Researcher: The starting design is a nanobody with this sequence: QVQLVESGGGLVQAGGSLRLSCAASGSNVRLSYTGWYRQAPGKQRELVAAIASDGGIYYADSVKGRFTLSRDNAKNTVYLQMNSLKPEDTAVYYCNVYYRRDYWGQGTQVTVSS

Its target is a single-stranded DNA-binding protein from Deltaproteobacteria bacterium HGW-Deltaproteobacteria-12: MNKVQLEGRLGRDPETKFTASATQITTVSLATSNDYKDKATGQYVKKPASWHSIVCFGDVAKALAEYRKGDIIHAEGKIQYEDWTDAEGKKRTGTKIICFSVELKTT

Here is the predicted structure of the unmutated complex.
């Protein structure tokens, strides 16, 4: 099983391209919170956000393309790792989330 | 829901031009994905051109350089300008709008005579 659910804010407006076979590809950056509430003080502790590369295809991409920077979305998909060796011979890893669904949570 | 009004089809001589319009209206409709499909007799429906909600544009190879999409945000209308028309462009042209689901127009006939 390779399944991930994310809820967060869009860091910018989506970007759309099309494949040669006319499939829509829409991408965006999604920020998820790492803040937590301290039980002892009742106060929230702020942490740097985690940033995710979101990639959608087809009808899911059409939905994502309607959203804008600052929108809160729920995304469900799978993690895809990209491995490569850079020009210096070092191994590199990147990730993206291939979404099966997206939903606007706040308007 | 979403209502589509297509216009602009007709008969034209090869080398001529036509402009198709697809106006979308309805509750809470914003400028949405709009695709133009065509279907000639005995052929499968094919996507000719599309504009995504965020402005990304697609053209099929068979129409690149001849067909141009444009969008009028104020009228919620997408236009397909068809120049240098060929007999092979003869088909019924359908507007497709995606807003939460697909909506289809009734189609407009384009006939290009040689």
């Amino acid at each position: 099983m390779n399944k991930v659910q994310l809820e967060g804010r869009l860091g910018r407006d989506p970007e759309t391209k099309f494949t040669a076979s006319a499939t829509q590809i829409t991408t965006v950056s999604l920020a998820t919170s790492n803040d937590y509430k301290d039980k002892a003080t009742g106060q929230y502790v702020k942490k740097p956000a985690s940033w995710h590369s979101i990639v959608c295809f087809g009808d899911v991409a059409k939905a994502l393309a309607e959203y804008r920077k600052g929108d809160i979305i729920h995304a469900e998909g799978k993690i895809q790792y990209e491995d490569w060796t850079d020009a210096e011979g070092k191994k590199r890893t990147g990730t993206k989330i291939i979404c099966f669904s997206v939903e606007l949570k706040t308007t | 829901q979403v209502q589509l009004v297509e216009s602009g089809g007709g008969l034209v001589q090869a080398g001529g031009s036509l402009r198709l319009s697809c106006a979308a209206s309805g509750s809470n409709v914003r400028l949405s994905y709009t695709g133009w499909y065509r279907q000639a007799p005995g052929k499968q429906r094919e996507l000719v051109a599309a504009i995504a909600s965020d402005g990304g544009i697609y053209y099929a190879d068979s129409v690149k350089g001849r067909f141009t999409l444009s969008r009028d945000n104020a009228k919620n209308t997408v236009y397909l300008q068809m120049n240098s028309l060929k007999p092979e462009d003869t088909a019924v042209y359908y507007c497709n709008v995606y807003y939460r689901r697909d909506y289809w127009g009734q189609g407009t006939q384009v006939t290009v005579s040689s």

How does the nanobody sit?

Modeller: All structures and binding effects here are computed predictions, not laboratory measurements. Numbering runs sequentially along each chain, without an antibody scheme.

In CDR1, binder Y33 lies against target F18 and K62. In CDR2, A52 and D54 meet target T16 on a strand, with D54 hydrogen-bonding to its side chain and backbone, while Y58 covers target F18 and A22. S53 rests on the target's helical A65 and E66. In CDR3, Y98 touches target D59 and K62, Y99 touches target E66, and D102 sits near the like charge of target D59.

Researcher: The first round is Y33H/Y58H/Y98S/Y99F, replacing those four tyrosines. What does it do to binding?

Modeller: It greatly impairs predicted binding, and no reliable pose emerges. Losing so much aromatic surface may be responsible, though no single substitution can be blamed.

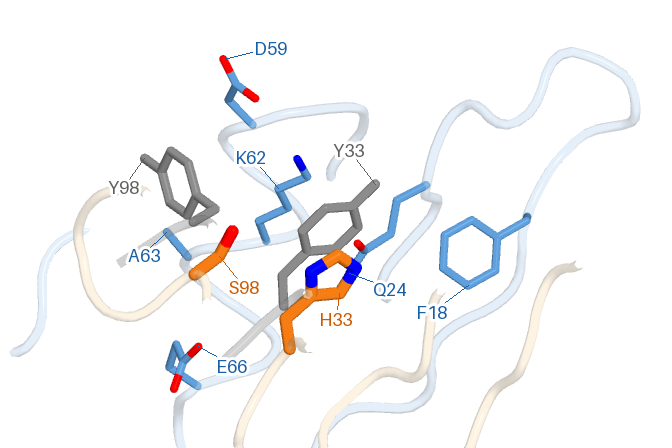
Y33H and Y98S near target F18, D59 and K62, with old side chains gray, new ones orange and target residues blue. Each close-up shows one of several predicted models, with close polar atoms joined by dashes; some don't hold up in repeat predictions, and the text doesn't count them.

Researcher: Binder G56 only grazes target T16 and F18. True or false: G56A binds about as well as the start.

Modeller: False; it is predicted to bind better and becomes the current lead. The new methyl rests on target T16, and binder A52 gains target F18, though D54 loses target A65. Alanine may fill a small gap or stiffen the loop.

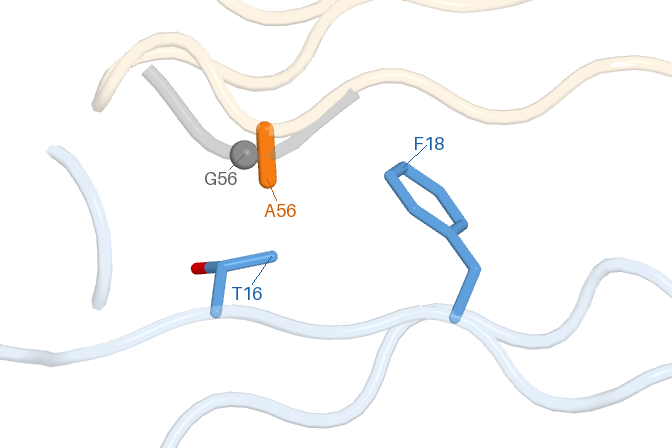
G56A beside target T16 and F18.

Researcher: Binder A52 and A56 both touch target T16, and A52 also meets F18. Is A52V/A56T likely to strengthen binding?

Modeller: No, predicted binding is far weaker, with no dependable pose. Two branched side chains may crowd the strand where alanines fit.

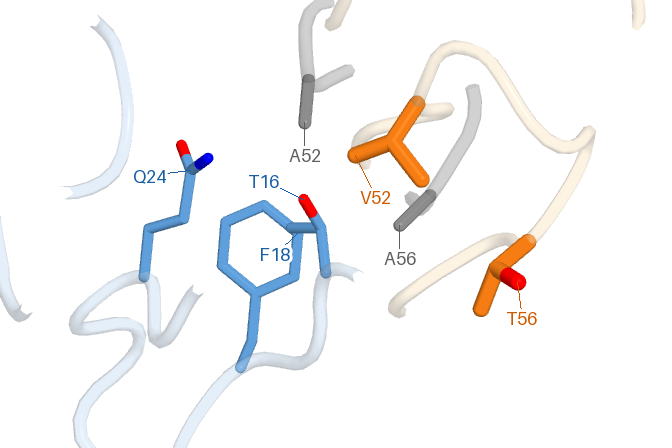
A52V and A56T near target T16, F18 and Q24.

Researcher: Should I expect a boost from A52Q/Y99S, which changes residues touching target T16, F18 and E66?

Modeller: No, expect a steep decline. The placement is uncertain, but glutamine may be too long for its spot, and serine offers the helix little surface.

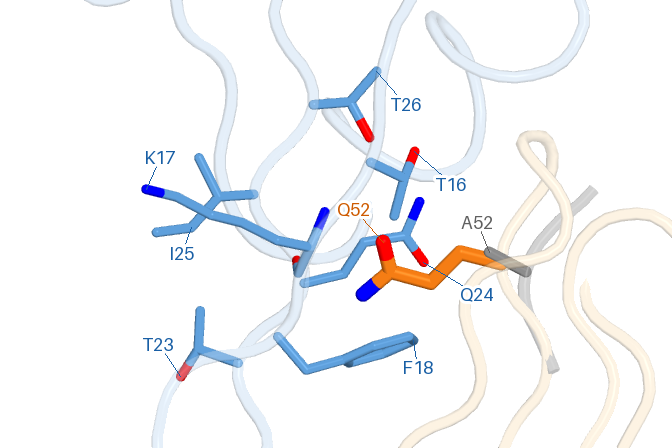
A52Q, overlaid on the earlier pose, near target T16, F18 and Q24.

Researcher: Y33S/A52S/D54E/Y99L alters contacts with target T16, F18, K62 and E66. True or false: it no longer binds as well as the current lead.

Modeller: True, it is predicted to bind far less well. Binder S52 still meets target T16, and E54 keeps the hydrogen bonds while reaching target E15. Binder Y98 gains target E66, and D102 forms a salt bridge with target K62. However, S33 and L99 scarcely reach the target, so lost packing, especially on target F18, may outweigh those gains.

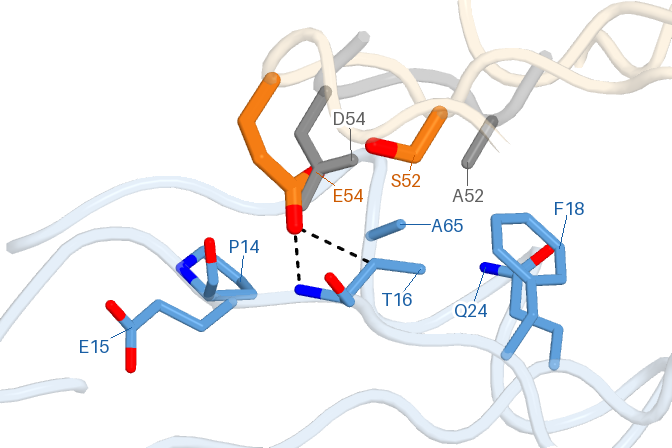
D54E and A52S near target E15, T16 and F18.

Researcher: Explain what A52T does alone, replacing the alanine against target T16 and F18.

Modeller: It severely impairs modelled binding, leaving no trustworthy pose. In this design's surroundings, the larger threonine seems hard to accommodate.

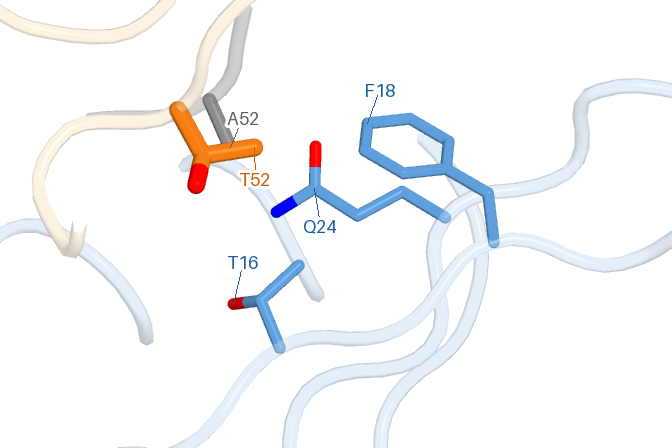
A52T beside target T16, F18 and Q24.

Researcher: Y33I replaces the ring lying on target F18 and K62. The claim is that binding stays about equal. True or false?

Modeller: False; predicted binding is far worse. Binder I33 meets target Q24 instead. Binder S53 loses target A65, D54 loses a hydrogen bond to target T16, and Y99 loses target E66. Y98 picks up that glutamate and D102 pairs with target K62, but the ring at 33 apparently seats the whole interface.

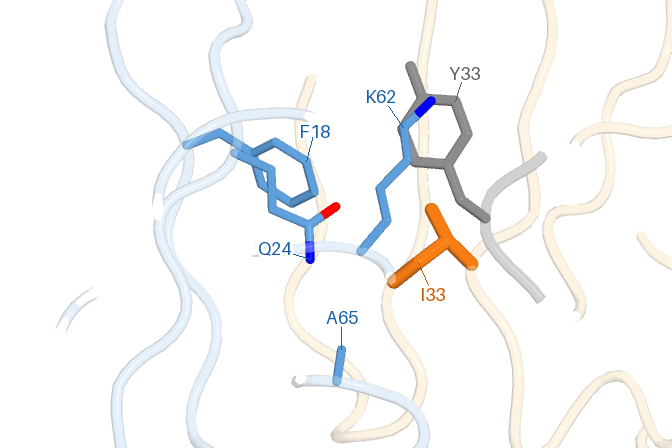
Y33I among target F18, Q24 and K62.

Researcher: Binder S53 touches target A65 and E66, and D54 hydrogen-bonds to target T16. Is S53I/D54T likely to strengthen binding?

Modeller: Yes, that is the prediction, and both join G56A in the current lead. I53 covers the same helix residues, while T54 bonds to the side chain of target T16 but not its backbone. More nonpolar surface or less buried charge could help; the two effects are not separated.

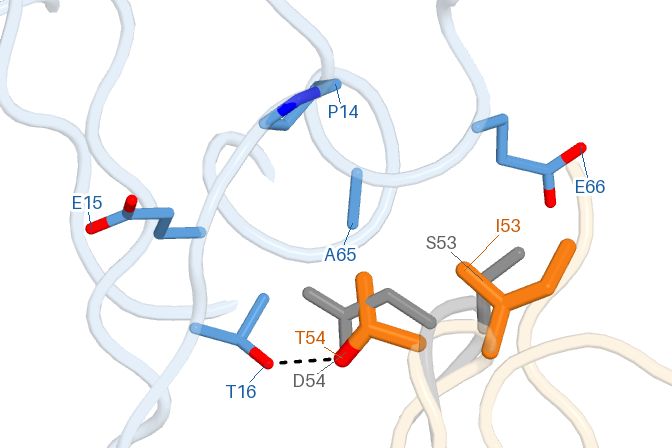
D54T and S53I near target T16, A65 and E66.

Researcher: Should I expect a boost from Y33N/D102W? The tyrosine touches target F18 and K62, and the aspartate is near target D59.

Modeller: No, expect a large decline, without a settled pose. Any relief of charge repulsion is probably outweighed by the lost ring or by tryptophan's bulk.

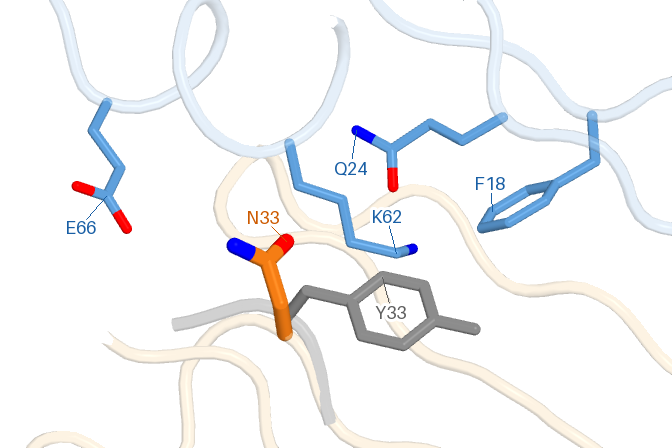
Y33N near target F18, Q24 and K62.

Researcher: In L31H/T34A/A52T/D102N, binder L31 and T34 have no steady target contact, A52 touches target T16 and F18, and D102 neighbours target D59. True or false: this binds less well than the current lead.

Modeller: False; it is predicted to bind better, and all four are carried forward. T52 hydrogen-bonds to target T16 and nestles against T16, F18 and Q24. N102 replaces repulsion with a hydrogen bond to target D59. Binder H31 and A34 still make no steady contact.

Elsewhere, binder L47 gains target A22, Y98 trades target D59 for E66, and R100 makes a backbone hydrogen bond to that glutamate, while binder A56 and Y99 loosen their contacts. Since A52T alone fares badly earlier, threonine's fit probably depends on its companions or on the changed neighbours at 53 and 54.

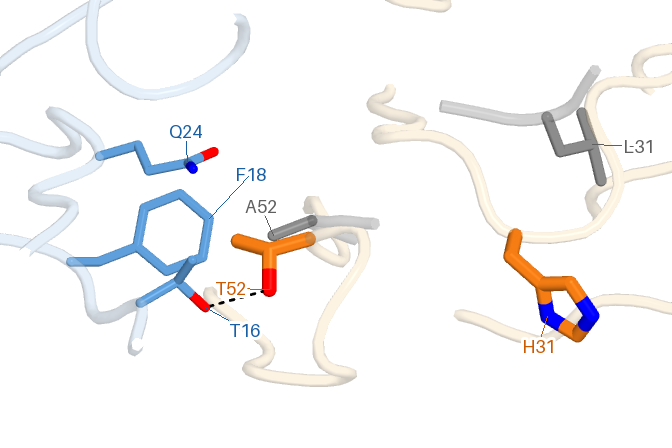
A52T and L31H, with target T16, F18 and Q24.

Researcher: Binder Y33, T52 and Y58 surround target F18, which I57 only brushes. What does Y33K/T52I/I57L/Y58F do?

Modeller: It sharply impairs predicted binding, and the pose is unresolved. Plausibly, lysine cannot replace the ring at 33, and isoleucine lacks the hydroxyl that bonds to target T16.

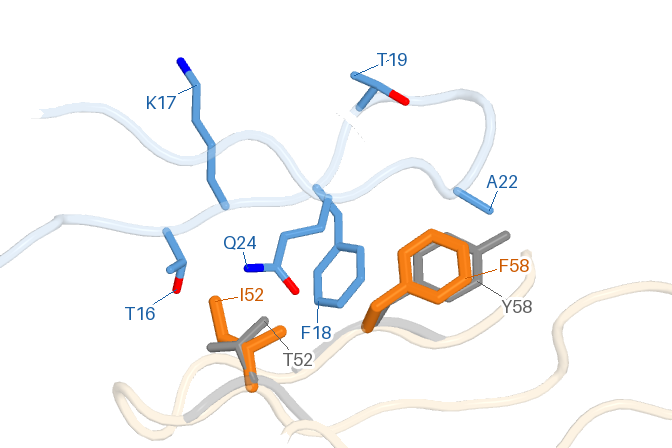
Y58F and T52I, overlaid on the earlier pose, near target T16, F18 and A22.

Researcher: Binder Y58 covers target F18 and A22, while Y99 now just skims target E66. True or false: Y58R/Y99R about matches the current lead.

Modeller: False; it is modelled to bind worse. R58 keeps both contacts and adds target A20, including a hydrogen bond to its backbone. R99 remains marginal, and binder L47 loses target A22. The contacts don't clearly explain the drop, though a rigid ring may suit target F18 better than flexible arginine.

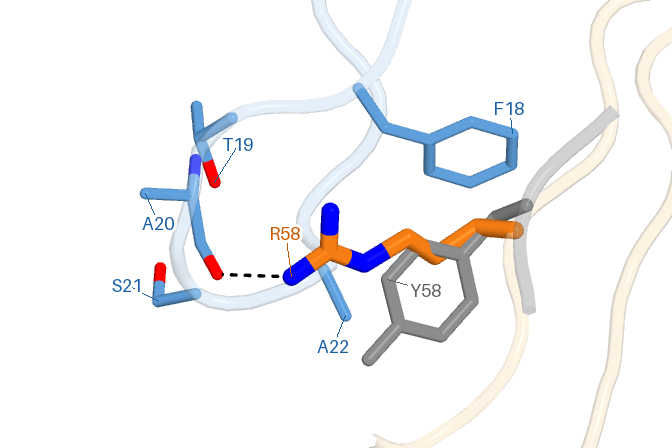
Y58R beside target F18, A20 and A22.

Researcher: Is T52A/I53S/T54N/A56T likely to strengthen binding? Both threonines bond to target T16, I53 lies on target A65 and E66, and A56 grazes the strand.

Modeller: No, it is predicted to weaken it. A52 retains target T16 and F18, but N54 hardly reaches T16, so both hydrogen bonds go. S53 bonds to target A65's backbone and T56 meets target F18. Target E66 gains a bond from binder S32 but loses R100 and Y98, which returns to target D59. A looser hold on T16 is a plausible cause.

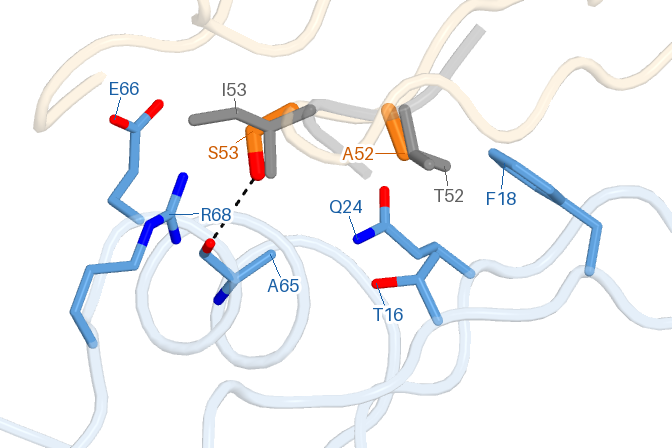
T52A and I53S near target T16, F18, A65 and E66.

Researcher: Should I expect a boost from Y33M/T54A/Y58R/Y99F? It changes both rings on target F18, a hydrogen-bond partner of target T16 and a faint contact with target E66.

Modeller: No, expect a major decline. No convincing pose appears, perhaps because aromatic packing and a polar anchor disappear together.

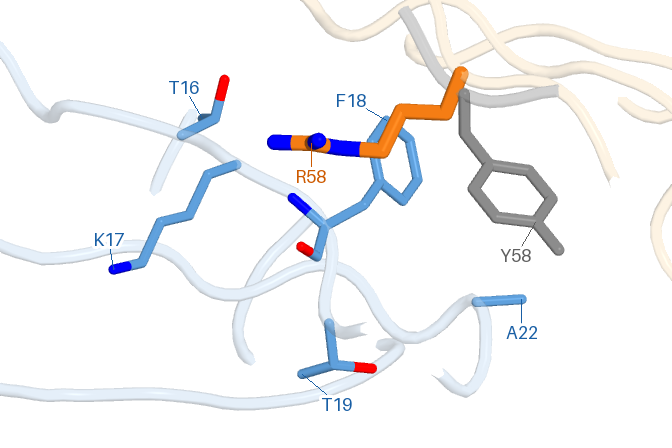
Y58R, overlaid on the earlier pose, near target F18 and A22.

Researcher: T52R/I53V/Y98H/N102Y changes the threonine by target T16, F18 and Q24, plus three residues along the target helix from D59 to E66. True or false: binding falls below the current lead's.

Modeller: True, far below in the prediction, with no clear placement. Arginine may be too large at 52, and asparagine's bond to target D59 is probably lost.

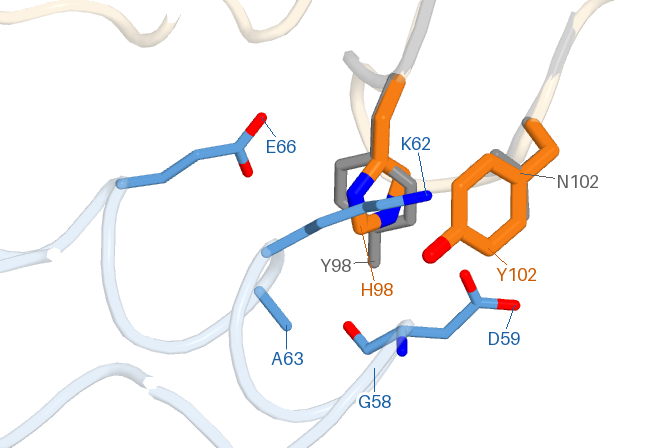
Y98H and N102Y, overlaid on the earlier pose, near target D59, K62 and E66.

Researcher: Binder Y33 touches target F18 and K62, and R100 has a backbone bond to target E66. Explain what Y33R/R100I does.

Modeller: It greatly impairs computed binding and leaves the pose uncertain. It puts positive charge near target K62 and removes some near target E66, which may compound the loss of the ring.

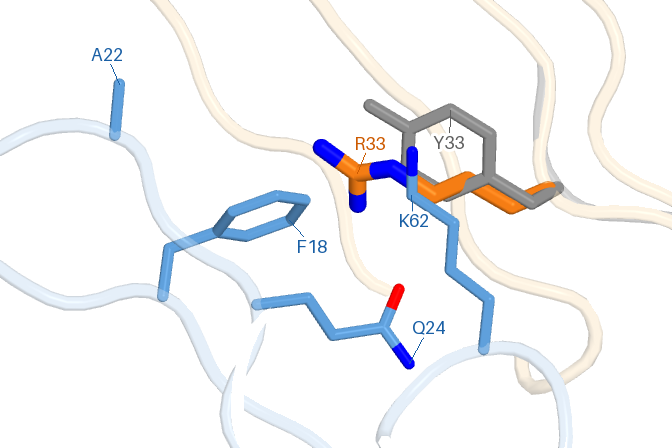
Y33R, overlaid on the earlier pose, near target F18 and K62.

Researcher: Binder A50 touches target F18, T52 and T54 bond to target T16, and Y99 skims target E66. True or false: A50M/T52K/T54F/Y99F leaves binding about equal.

Modeller: False; predicted binding is much worse, with no reliable arrangement. Three larger side chains probably overcrowd the strand while removing both threonine hydroxyls.

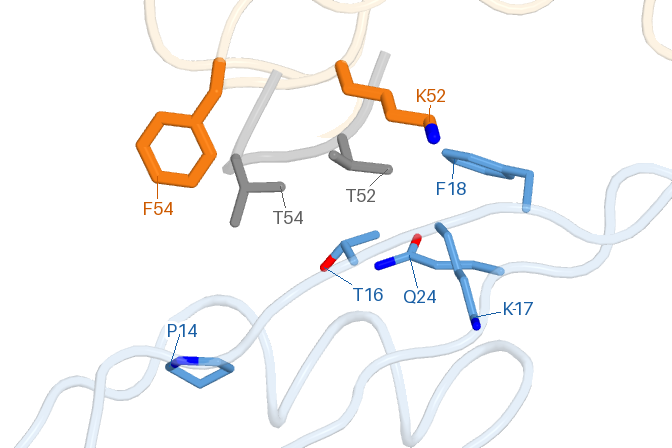
T52K and T54F near target P14, T16 and F18.

Researcher: Is I53S/T54S/Y99S/N102D likely to strengthen binding? I53 and, faintly, Y99 touch the helix, while T54 and N102 bond to target T16 and D59 respectively.

Modeller: No, it is expected to weaken it greatly. S53 bonds to target A65's backbone, S54 bonds to target T16's side chain and backbone, and S99 remains peripheral. D102 pairs with target K62 but again faces D59. These polar contacts apparently cannot repay lost packing and renewed repulsion.

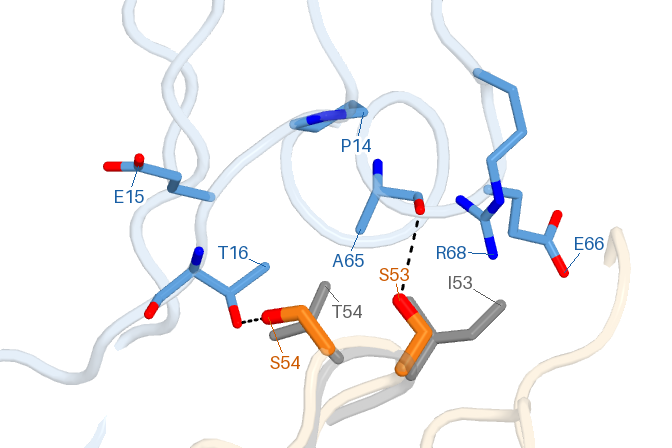
T54S and I53S near target T16, A65 and E66.

Researcher: Should I expect a boost from Y33H/A50F/Y58F/Y98D? The first three positions touch target F18, and Y98 lies on target K62, A63 and E66.

Modeller: No, expect a steep fall, with no credible pose. Phenylalanine at 50 may crowd target F18, and aspartate at 98 brings negative charge toward target D59 and E66.

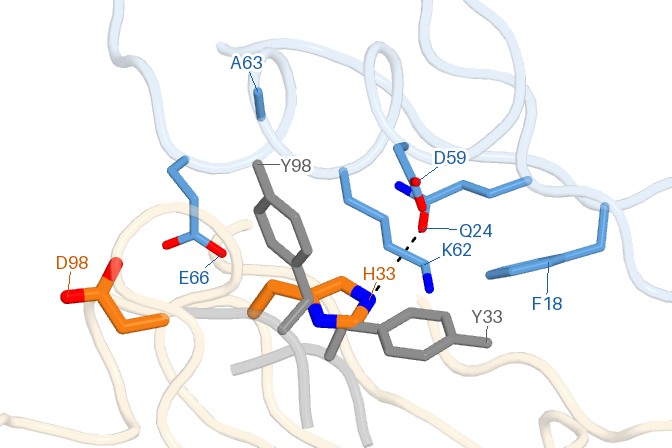
Y33H and Y98D near target F18, D59, K62 and E66.

Researcher: Which design is best overall?

Modeller: The one carrying L31H/T34A/A52T/S53I/D54T/G56A/D102N, with a confidently modelled interface and far better predicted binding than the start: QVQLVESGGGLVQAGGSLRLSCAASGSNVRHSYAGWYRQAPGKQRELVAAITITGAIYYADSVKGRFTLSRDNAKNTVYLQMNSLKPEDTAVYYCNVYYRRNYWGQGTQVTVSS

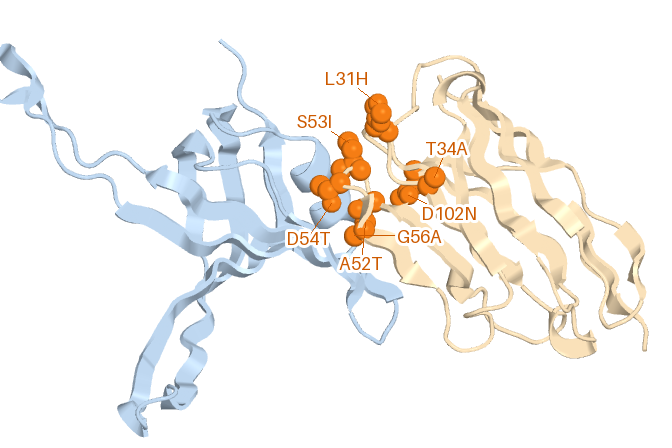
The whole final complex, target pale blue and binder pale orange, with side chains that differ from the start as orange spheres.

Researcher: What does this target want from a binder?

Modeller: The predictions favor enclosing target F18 with binder tyrosines at 33 and 58 and a small alanine at 50. Every variant replacing Y33 fares far worse, including a single substitution; the evidence at 50 and 58 comes only from combinations. Near target T16, they favor alanine over glycine at binder 56, and threonines at 52 and 54 that both pack and hydrogen-bond, although T52 depends on its surroundings.

Along the target helix, they favor binder isoleucine at 53, tyrosine at 98, the backbone bond from R100, and neutral asparagine at 102 opposite target D59. They argue against long side chains at 52, acidic residues facing target D59, and giving up close packing merely to add hydrogen bonds.